# Swaps in a minibinder against a Phaeodactylibacter protein

The target was the extracellular endo-alpha-(1->5)-L-arabinanase C-terminal domain-containing protein from Phaeodactylibacter, possibly just one domain of it.

Target sequence: MKLLFSISCLLIAPFWLAGQDVFDFTGTWEGILTQEEGGYTPEYAFKLVLEQDGMDIKGRSFVKYGEIYAEMELEGRLIGNRAIHWEEIKLLDNWKHEHMEWCYKRADLFVVKRGAKPKLEGPWSGNTGEADCVPGKIKVSRVSPRA

Starting binder: MSMLEKFRAIKKILQKIGPRGQPVINLLKYFLETKGDPEDFEYFLFNTVREQLILYLEESEKEKNVKKYEKLAEKALEKYKKGDFDGVEEVKKE

The two are predicted to dock like this:
């Protein structure tokens, strides 16, 4: 079973796509993270600091609502030439009310606008380690090409 | 062809190519739910799906071990049937 995923990864890096315009996701991205009905709040301030190396994405995510904040380490990879998949893997810093639990998020984002101020959008979901989170959407714009 | 019909056709293709198809399915569902700019999003989805399908077909034709790819496809489908339904959602609202 695990070998199927390894073979699938080899199929994603084809030389036939050489010379296609591949978007570079490196930079600081700012915007919002929303939750559907049932979440703590409908909207958080959201930031991604992304660094791209080939097909790989590394970085950090930041959510904030009032005094509540979390900084997470994330890893990801490109999907084609205009999208990324990433997952949060470690809580680095935070503050929350005692009865809150942080969601370890995963998201799929695509470039909805190119140019000087590109935009990313897409769905996110996740879990706290014990329960599924109320999912939602992410919308961010690149505010700096530096990670 | 309507966006819903395109979604259903693309989803079937993406499910056959394994777990790397799931992020594209998620993005397609996002577009349908948010009713975003259809020209821009459709262009992305068709090009991304086309790229994945071309890679699948070329690998199948160029590799002399067609049975090897059939076995891999069967294993991927079996895993999908056993455990991947939790990550696959229908479009529930139109």

Every structure and binding effect described here was computed, not measured.

## Trial 1: leucine 55 to glutamate, serine 60 to glutamate

Neither Leu55 (binder helix 3) nor Ser60 (helix 4) touched the target consistently. With both swaps, the predicted hold tightened, and this variant became the current lead.

The glutamates made no lasting contacts either, so any effect was presumably indirect. The binder shifted: its Tyr43 and Glu51 gained hydrogen bonds to target Arg82 and Asn81, while its Asp40 lost a salt bridge to target Arg82.

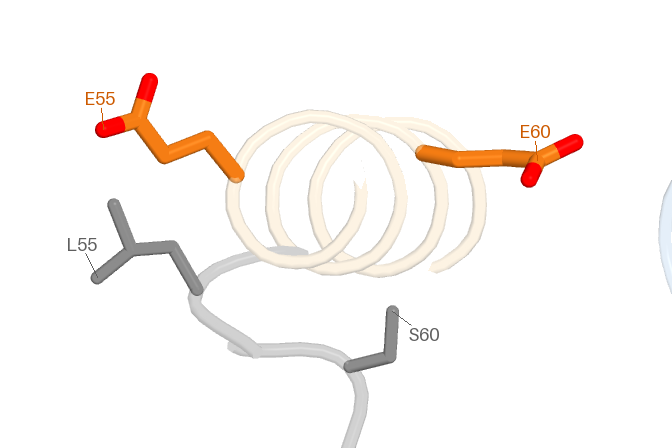
Leucine 55 and serine 60 to glutamate, with old side chains gray, new ones orange, and no target residue (blue in close-ups) near enough to draw. These views use one predicted model apiece and draw its polar contacts as dashes; the text goes by what most predictions agree on, which may be fewer bonds.

## Trial 2: tyrosine 30 to valine, arginine 50 to tyrosine

Binder Tyr30 (helix 2) hydrogen-bonded to target Glu121 and lay against target Gly122, Pro123 and Lys137. Binder Arg50 (helix 3) grazed target Leu11, Phe15 and Ala18. With both swaps present, the modelled hold loosened sharply.

No reliable complex emerged. Valine lacks tyrosine's reach and hydroxyl, a plausible cause, though the swaps were not separated.

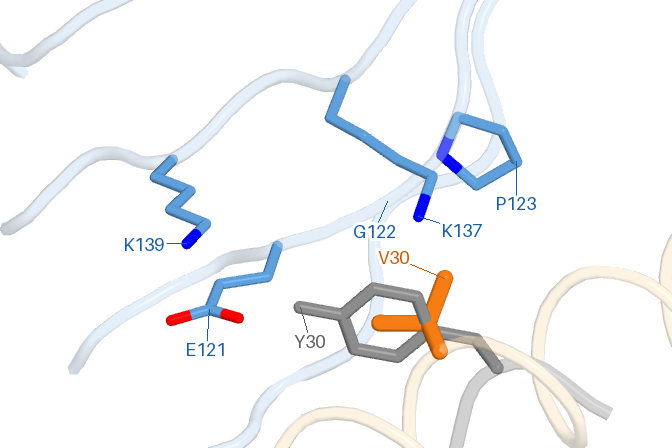
Tyrosine 30 to valine, beside target Glu121, Gly122, Pro123 and Lys137.

## Trial 3: leucine 27 to aspartate

Binder Leu27 (helix 2) rested on the target strand carrying Asp108, Leu109 and Phe110. In the prediction, the swap appeared to compromise binding severely.

The binder could not be placed with confidence. Aspartate probably removed hydrophobic contact and put a negative charge beside target Asp108.

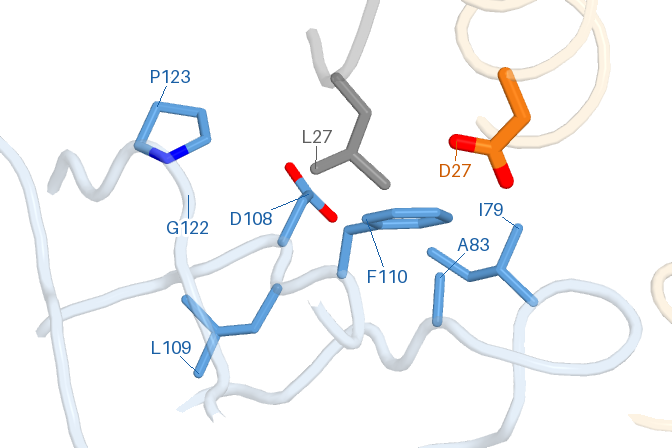
Leucine 27 to aspartate, near target Asp108, Leu109 and Phe110.

## Trial 4: tyrosine 30 to arginine

Binder Tyr30 lay across target Gly122 and Pro123 and hydrogen-bonded to target Glu121. For arginine there, the model expected binding to fall steeply.

The binding arrangement became uncertain. Arginine could in principle pair with that glutamate, but the site apparently needed tyrosine's particular ring and hydroxyl.

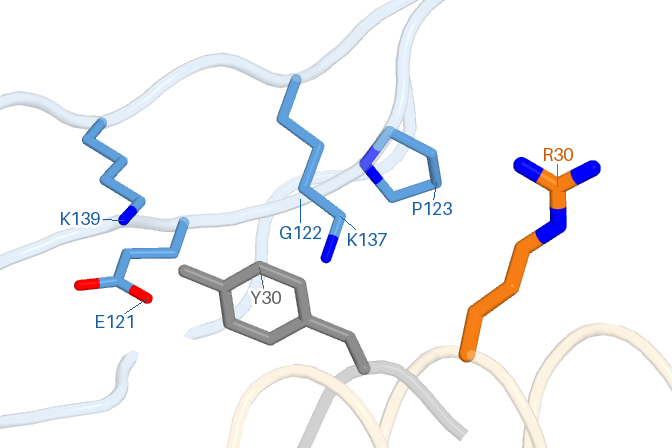
Tyrosine 30 to arginine, beside target Glu121, Pro123 and Lys137.

## Trial 5: aspartate 40 to leucine, phenylalanine 46 to tyrosine, glutamine 52 to arginine

In binder helix 3, Asp40 brushed target Val112, Lys113 and Arg114, Phe46 touched target Ala13 and Leu17, and Gln52 met target Ile79. Carrying all three swaps, the binder was predicted to be much weaker than the current lead.

No dependable complex formed. Losing an acid near basic residues, or adding polarity against hydrophobic ones, could each have contributed.

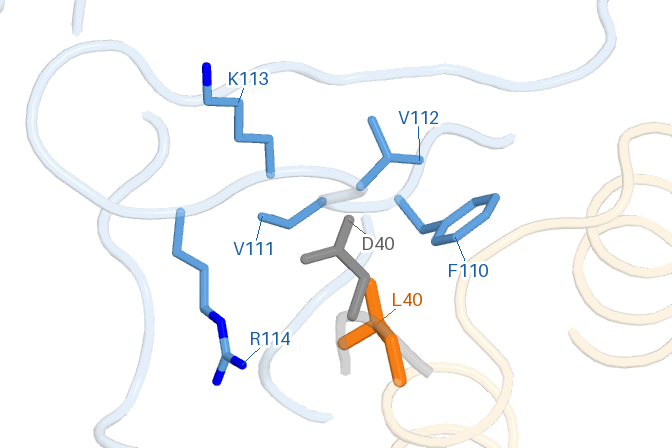
Aspartate 40 to leucine, near target Val112, Lys113 and Arg114.

## Trial 6: phenylalanine 44 to methionine, tyrosine 56 to asparagine

In binder helix 3, Phe44 skimmed target Ala83 and Phe110, and Tyr56 leaned on target Leu3. With these swaps, the predicted hold loosened.

Binder Met44 settled against target Phe110, but Asn56 made no lasting contact. The binder shifted, losing its hydrogen bonds to target Asn81 and Arg82 and bringing its Arg20 near the like-charged target Arg77. Those costs probably outweighed the new contact.

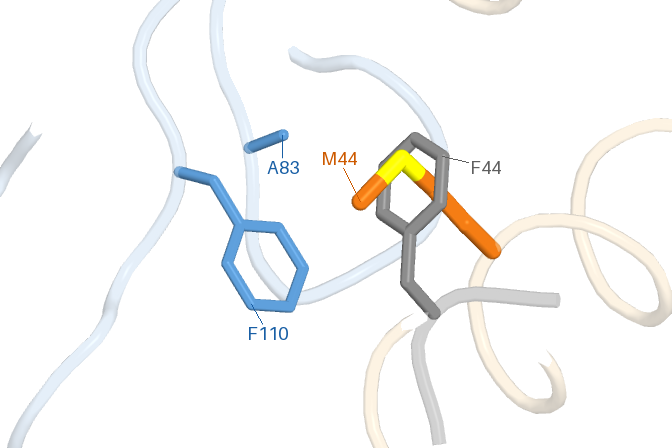
Phenylalanine 44 to methionine, beside target Ala83 and Phe110.

## Trial 7: valine 24 to leucine, threonine 48 to tryptophan, glutamate 58 to serine

Binder Val24 (helix 2) just reached target Ile79, Thr48 (helix 3) rested on it, and Glu58 (a loop) had no lasting contact. With all three swaps present, the modelled hold tightened greatly, making this the current lead.

Binder Leu24 now pressed on target Ile79, Trp48 covered target Arg82, Ala83 and Phe110, and Ser58 stayed clear. The binder shifted, losing its hydrogen bonds to target Asn81 and Arg82, while its Lys92 gained a salt bridge to target Glu36. Added hydrophobic contact may have helped, but this trial could not credit any one swap.

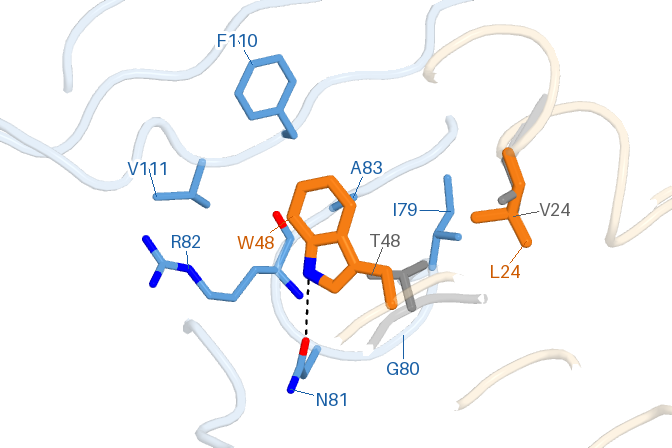
Threonine 48 to tryptophan and valine 24 to leucine, near target Ile79, Arg82, Ala83 and Phe110.

## Trial 8: aspartate 37 to asparagine, glutamate 42 to lysine, arginine 50 to alanine

Binder Asp37, in a loop, formed a salt bridge with target Arg114, whereas Glu42 and Arg50 (helix 3) had no regular partners. In the prediction, these swaps appeared to compromise binding badly.

The binder found no convincing position. Losing the salt bridge was one possible cause.

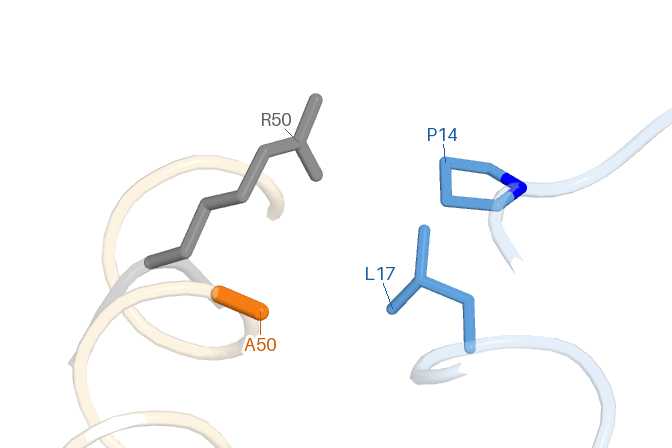
Arginine 50 to alanine, near target Pro14 and Leu17.

## Trial 9: glutamate 39 to tryptophan

Binder Glu39 (helix 3) lightly touched target Lys113 and Arg114. For this swap, the model expected binding to fall a long way.

No trustworthy complex resulted. Despite its slight contact, the acid may have suited this positive patch better than a bulky neutral ring.

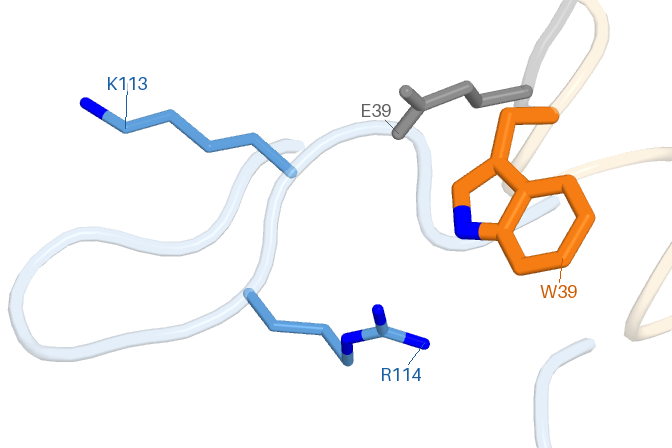
Glutamate 39 to tryptophan, beside target Lys113 and Arg114.

## Trial 10: asparagine 47 to histidine, glutamate 51 to serine

In binder helix 3, Asn47 grazed target Asn81, and Glu51 had no lasting contact. Carrying both swaps, the binder was expected to be far weaker than the current lead.

Its placement became unreliable, which such sparse contacts did not explain.

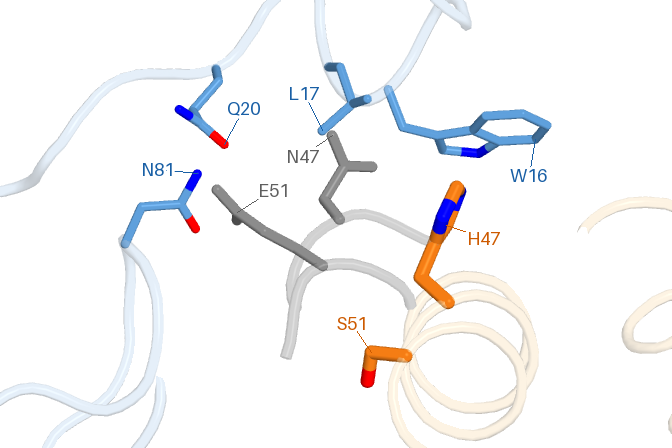
Asparagine 47 to histidine and glutamate 51 to serine, near target Trp16, Gln20 and Asn81.

## Trial 11: asparagine 26 to phenylalanine, aspartate 40 to tryptophan, asparagine 47 to phenylalanine

Binder Asn26 (helix 2) hydrogen-bonded to target Asp108. Binder Asp40 touched target Phe110 and hydrogen-bonded to the backbone of target Lys113, while binder Asn47 brushed target Asn81. With these swaps, the predicted hold loosened drastically.

No clear complex emerged. The large rings probably broke both hydrogen bonds and may have crowded the interface.

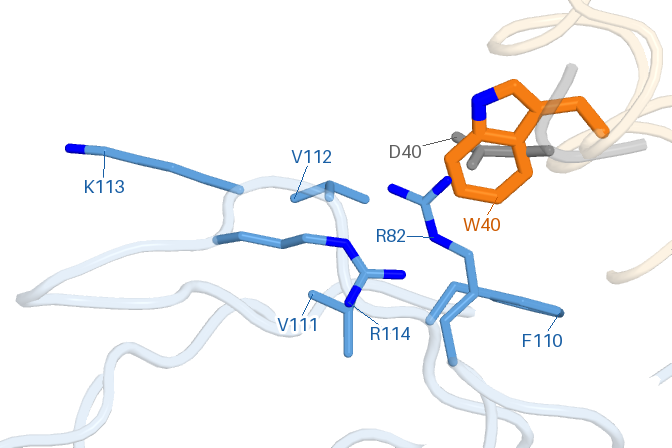
Aspartate 40 to tryptophan, near target Phe110, Val112 and Lys113.

## Trial 12: aspartate 37 to glutamine

Binder Asp37 paired with target Arg114. With glutamine present instead, the modelled hold loosened greatly.

Binder Gln37 made no lasting contact. The binder shifted, gaining contacts with target Leu109, Phe110 and Val112 through its Leu27 and Phe31, but losing others, including its Lys92 salt bridge to target Glu36. The negative charge probably mattered, consistent with trial 8.

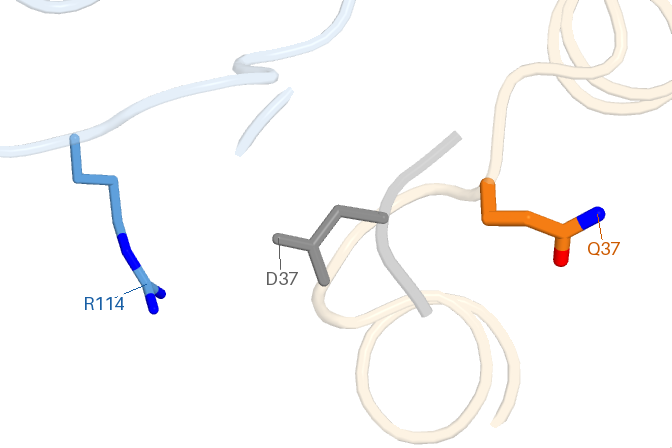
Aspartate 37 to glutamine, beside target Arg114.

## Trial 13: leucine 27 to proline, arginine 50 to alanine

Binder Leu27 lay against target Asp108, and binder Arg50 had no regular partner. In the prediction, the pair appeared to compromise binding heavily.

The complex could not be modelled confidently. Proline probably gave up leucine's packing and disturbed helix 2, though it was not tested alone.

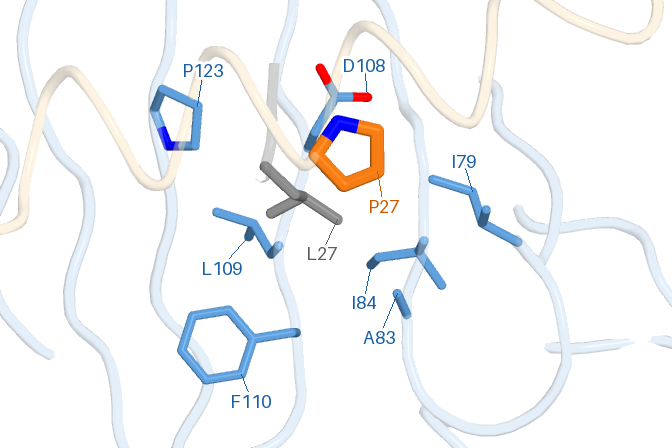
Leucine 27 to proline, near target Asp108, Leu109 and Phe110.

## Trial 14: tyrosine 30 to isoleucine, glutamate 51 to tryptophan

Binder Tyr30 kept its hydrogen bond to target Glu121 and now also touched target Phe110; binder Glu51 had no lasting contact. For these swaps, the model expected binding to fall sharply.

No credible placement remained. Hydrophobicity alone seemed unable to replace tyrosine, although the tryptophan may have shared the blame.

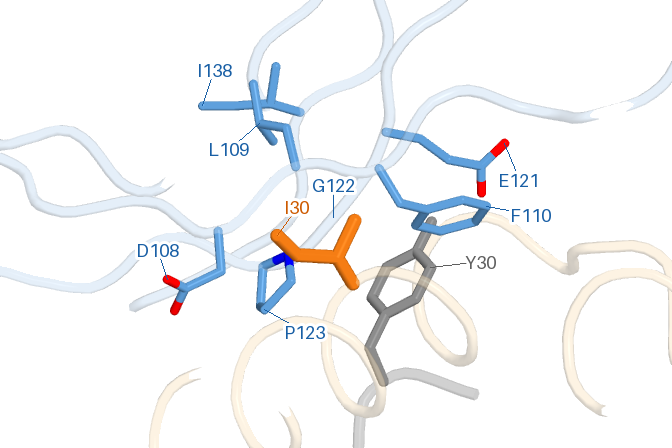
Tyrosine 30 to isoleucine, near target Phe110, Glu121 and Pro123.

## Trial 15: arginine 50 to glycine

Binder Arg50 had no consistent contact with the target. Carrying glycine, the binder was predicted to bind about as well as the current lead, which stayed in place.

Gly50 made no contact either, though a shift let binder Tyr43 hydrogen-bond to target Asn81 and binder Glu51 touch target Gly80. The arginine seemed dispensable, pointing suspicion at the other swaps in trials 8 and 13.

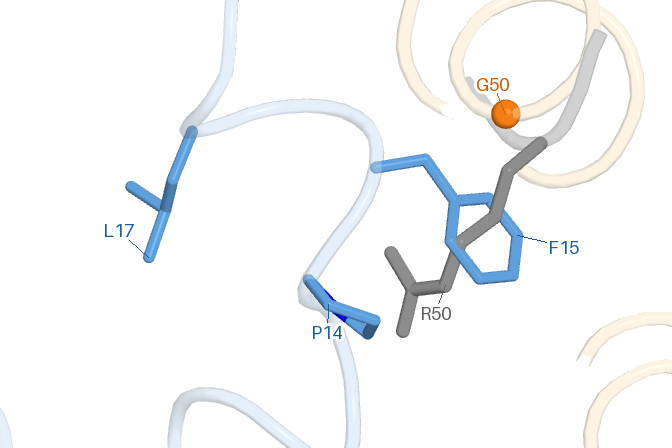
Arginine 50 to glycine, near target Pro14, Phe15 and Leu17.

## Trial 16: tryptophan 48 to threonine

Binder Trp48 covered target Arg82, Ala83 and Phe110. With the original threonine restored, the predicted hold tightened greatly, and this variant became the current lead.

Binder Thr48 only grazed target Ile79 and Phe110. Binder Tyr30 and Asp40 left target Phe110, but binder Leu27 regained target Leu109, Asp40 met target Val112, and Glu33 formed a salt bridge with target Lys137. Tryptophan's bulk had probably hindered the overall fit, so trial 7's gain likely came from Leu24, Ser58 or both.

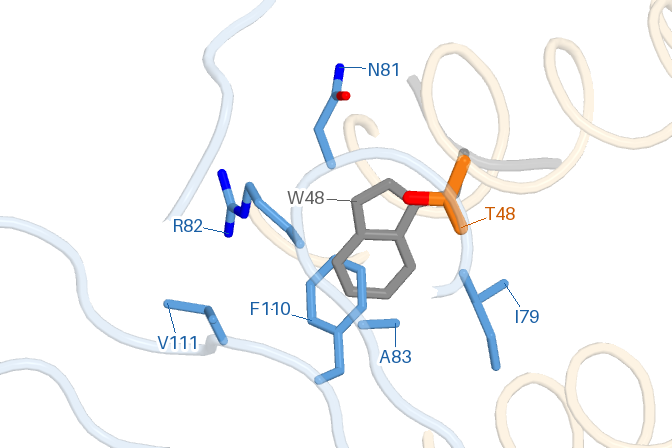
Tryptophan 48 to threonine, near target Ile79, Arg82, Ala83 and Phe110.

## Trial 17: proline 23 to leucine, phenylalanine 31 to tyrosine, arginine 50 to tyrosine

In binder helix 2, Pro23 nestled against target Ile79, His85 and Asp108, and Phe31 against target Phe110; binder Arg50 remained unengaged. With all three swaps present, the modelled hold loosened severely.

The binder's position became doubtful. Larger side chains may have overfilled snug sites, but no swap was isolated.

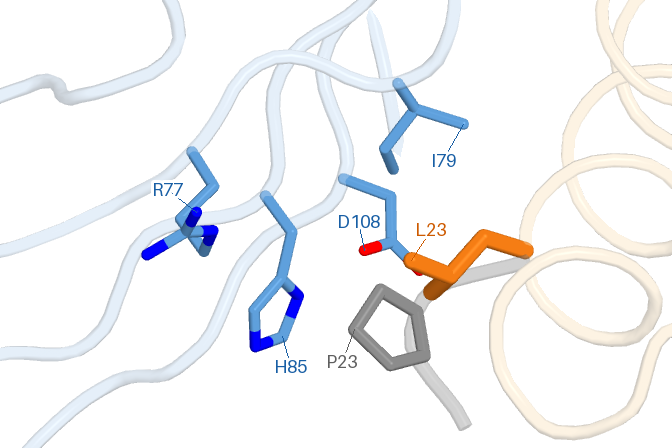
Proline 23 to leucine, beside target Ile79, His85 and Asp108.

## Trial 18: leucine 27 to arginine, tyrosine 30 to tryptophan, glutamate 33 to tryptophan

Along binder helix 2, Leu27 touched target Asp108 and Leu109, Tyr30 hydrogen-bonded to target Glu121, and Glu33 paired with target Lys137. In the prediction, these swaps appeared to compromise binding greatly.

No reliable complex survived, perhaps because hydrophobic packing, a hydrogen bond and a salt bridge were disturbed together.

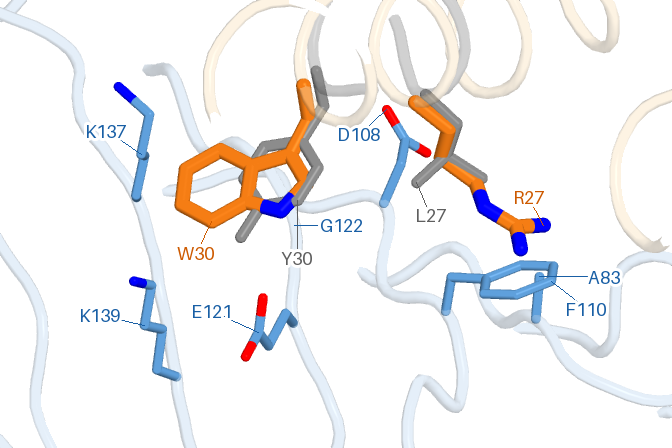
Tyrosine 30 to tryptophan and leucine 27 to arginine, near target Asp108, Phe110, Glu121 and Lys137.

## The final design

The best design came from trial 16. It carried Leu24, Glu55, Ser58 and Glu60, had a confidently modelled interface, and was predicted to bind far better than the start.

Final binder: MSMLEKFRAIKKILQKIGPRGQPLINLLKYFLETKGDPEDFEYFLFNTVREQLIEYLSEEEKEKNVKKYEKLAEKALEKYKKGDFDGVEEVKKE

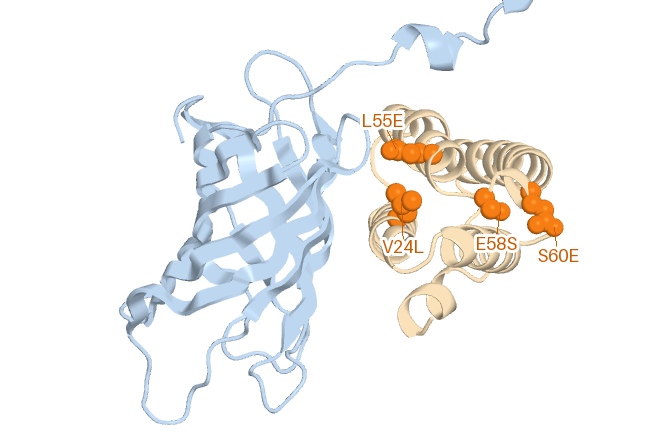
The final complex, with the target pale blue, the binder pale orange and side chains differing from the start as orange spheres.

## What this target wants from a binder

The predictions favored binder helix 2 lying across the target's strands. Its clearest needs were hydrophobic leucine at 27, against target Asp108 and Leu109, and tyrosine at 30, covering target Gly122 and Pro123 and hydrogen-bonding to target Glu121. Every variant replacing either fared far worse. Support came from compact binder Pro23 by target Ile79 and His85, binder Asn26 bonded to target Asp108, and aromatic binder Phe31, Tyr43 and Phe44 around target Phe110.

The predictions also favored acids at binder positions 37, 39 and 40, near the target's basic Arg82, Lys113 and Arg114, though position 40 was never changed alone. Salt bridges from binder Glu33 to target Lys137 and binder Lys92 to target Glu36 accompanied the best design.

Position 48 did better with small threonine, while position 50 tolerated losing its side chain. The changes to avoid were charge or proline at 27, substitutes for Tyr30, loss of those acids, and tryptophan at 48, whose extra contacts came with weaker predicted binding.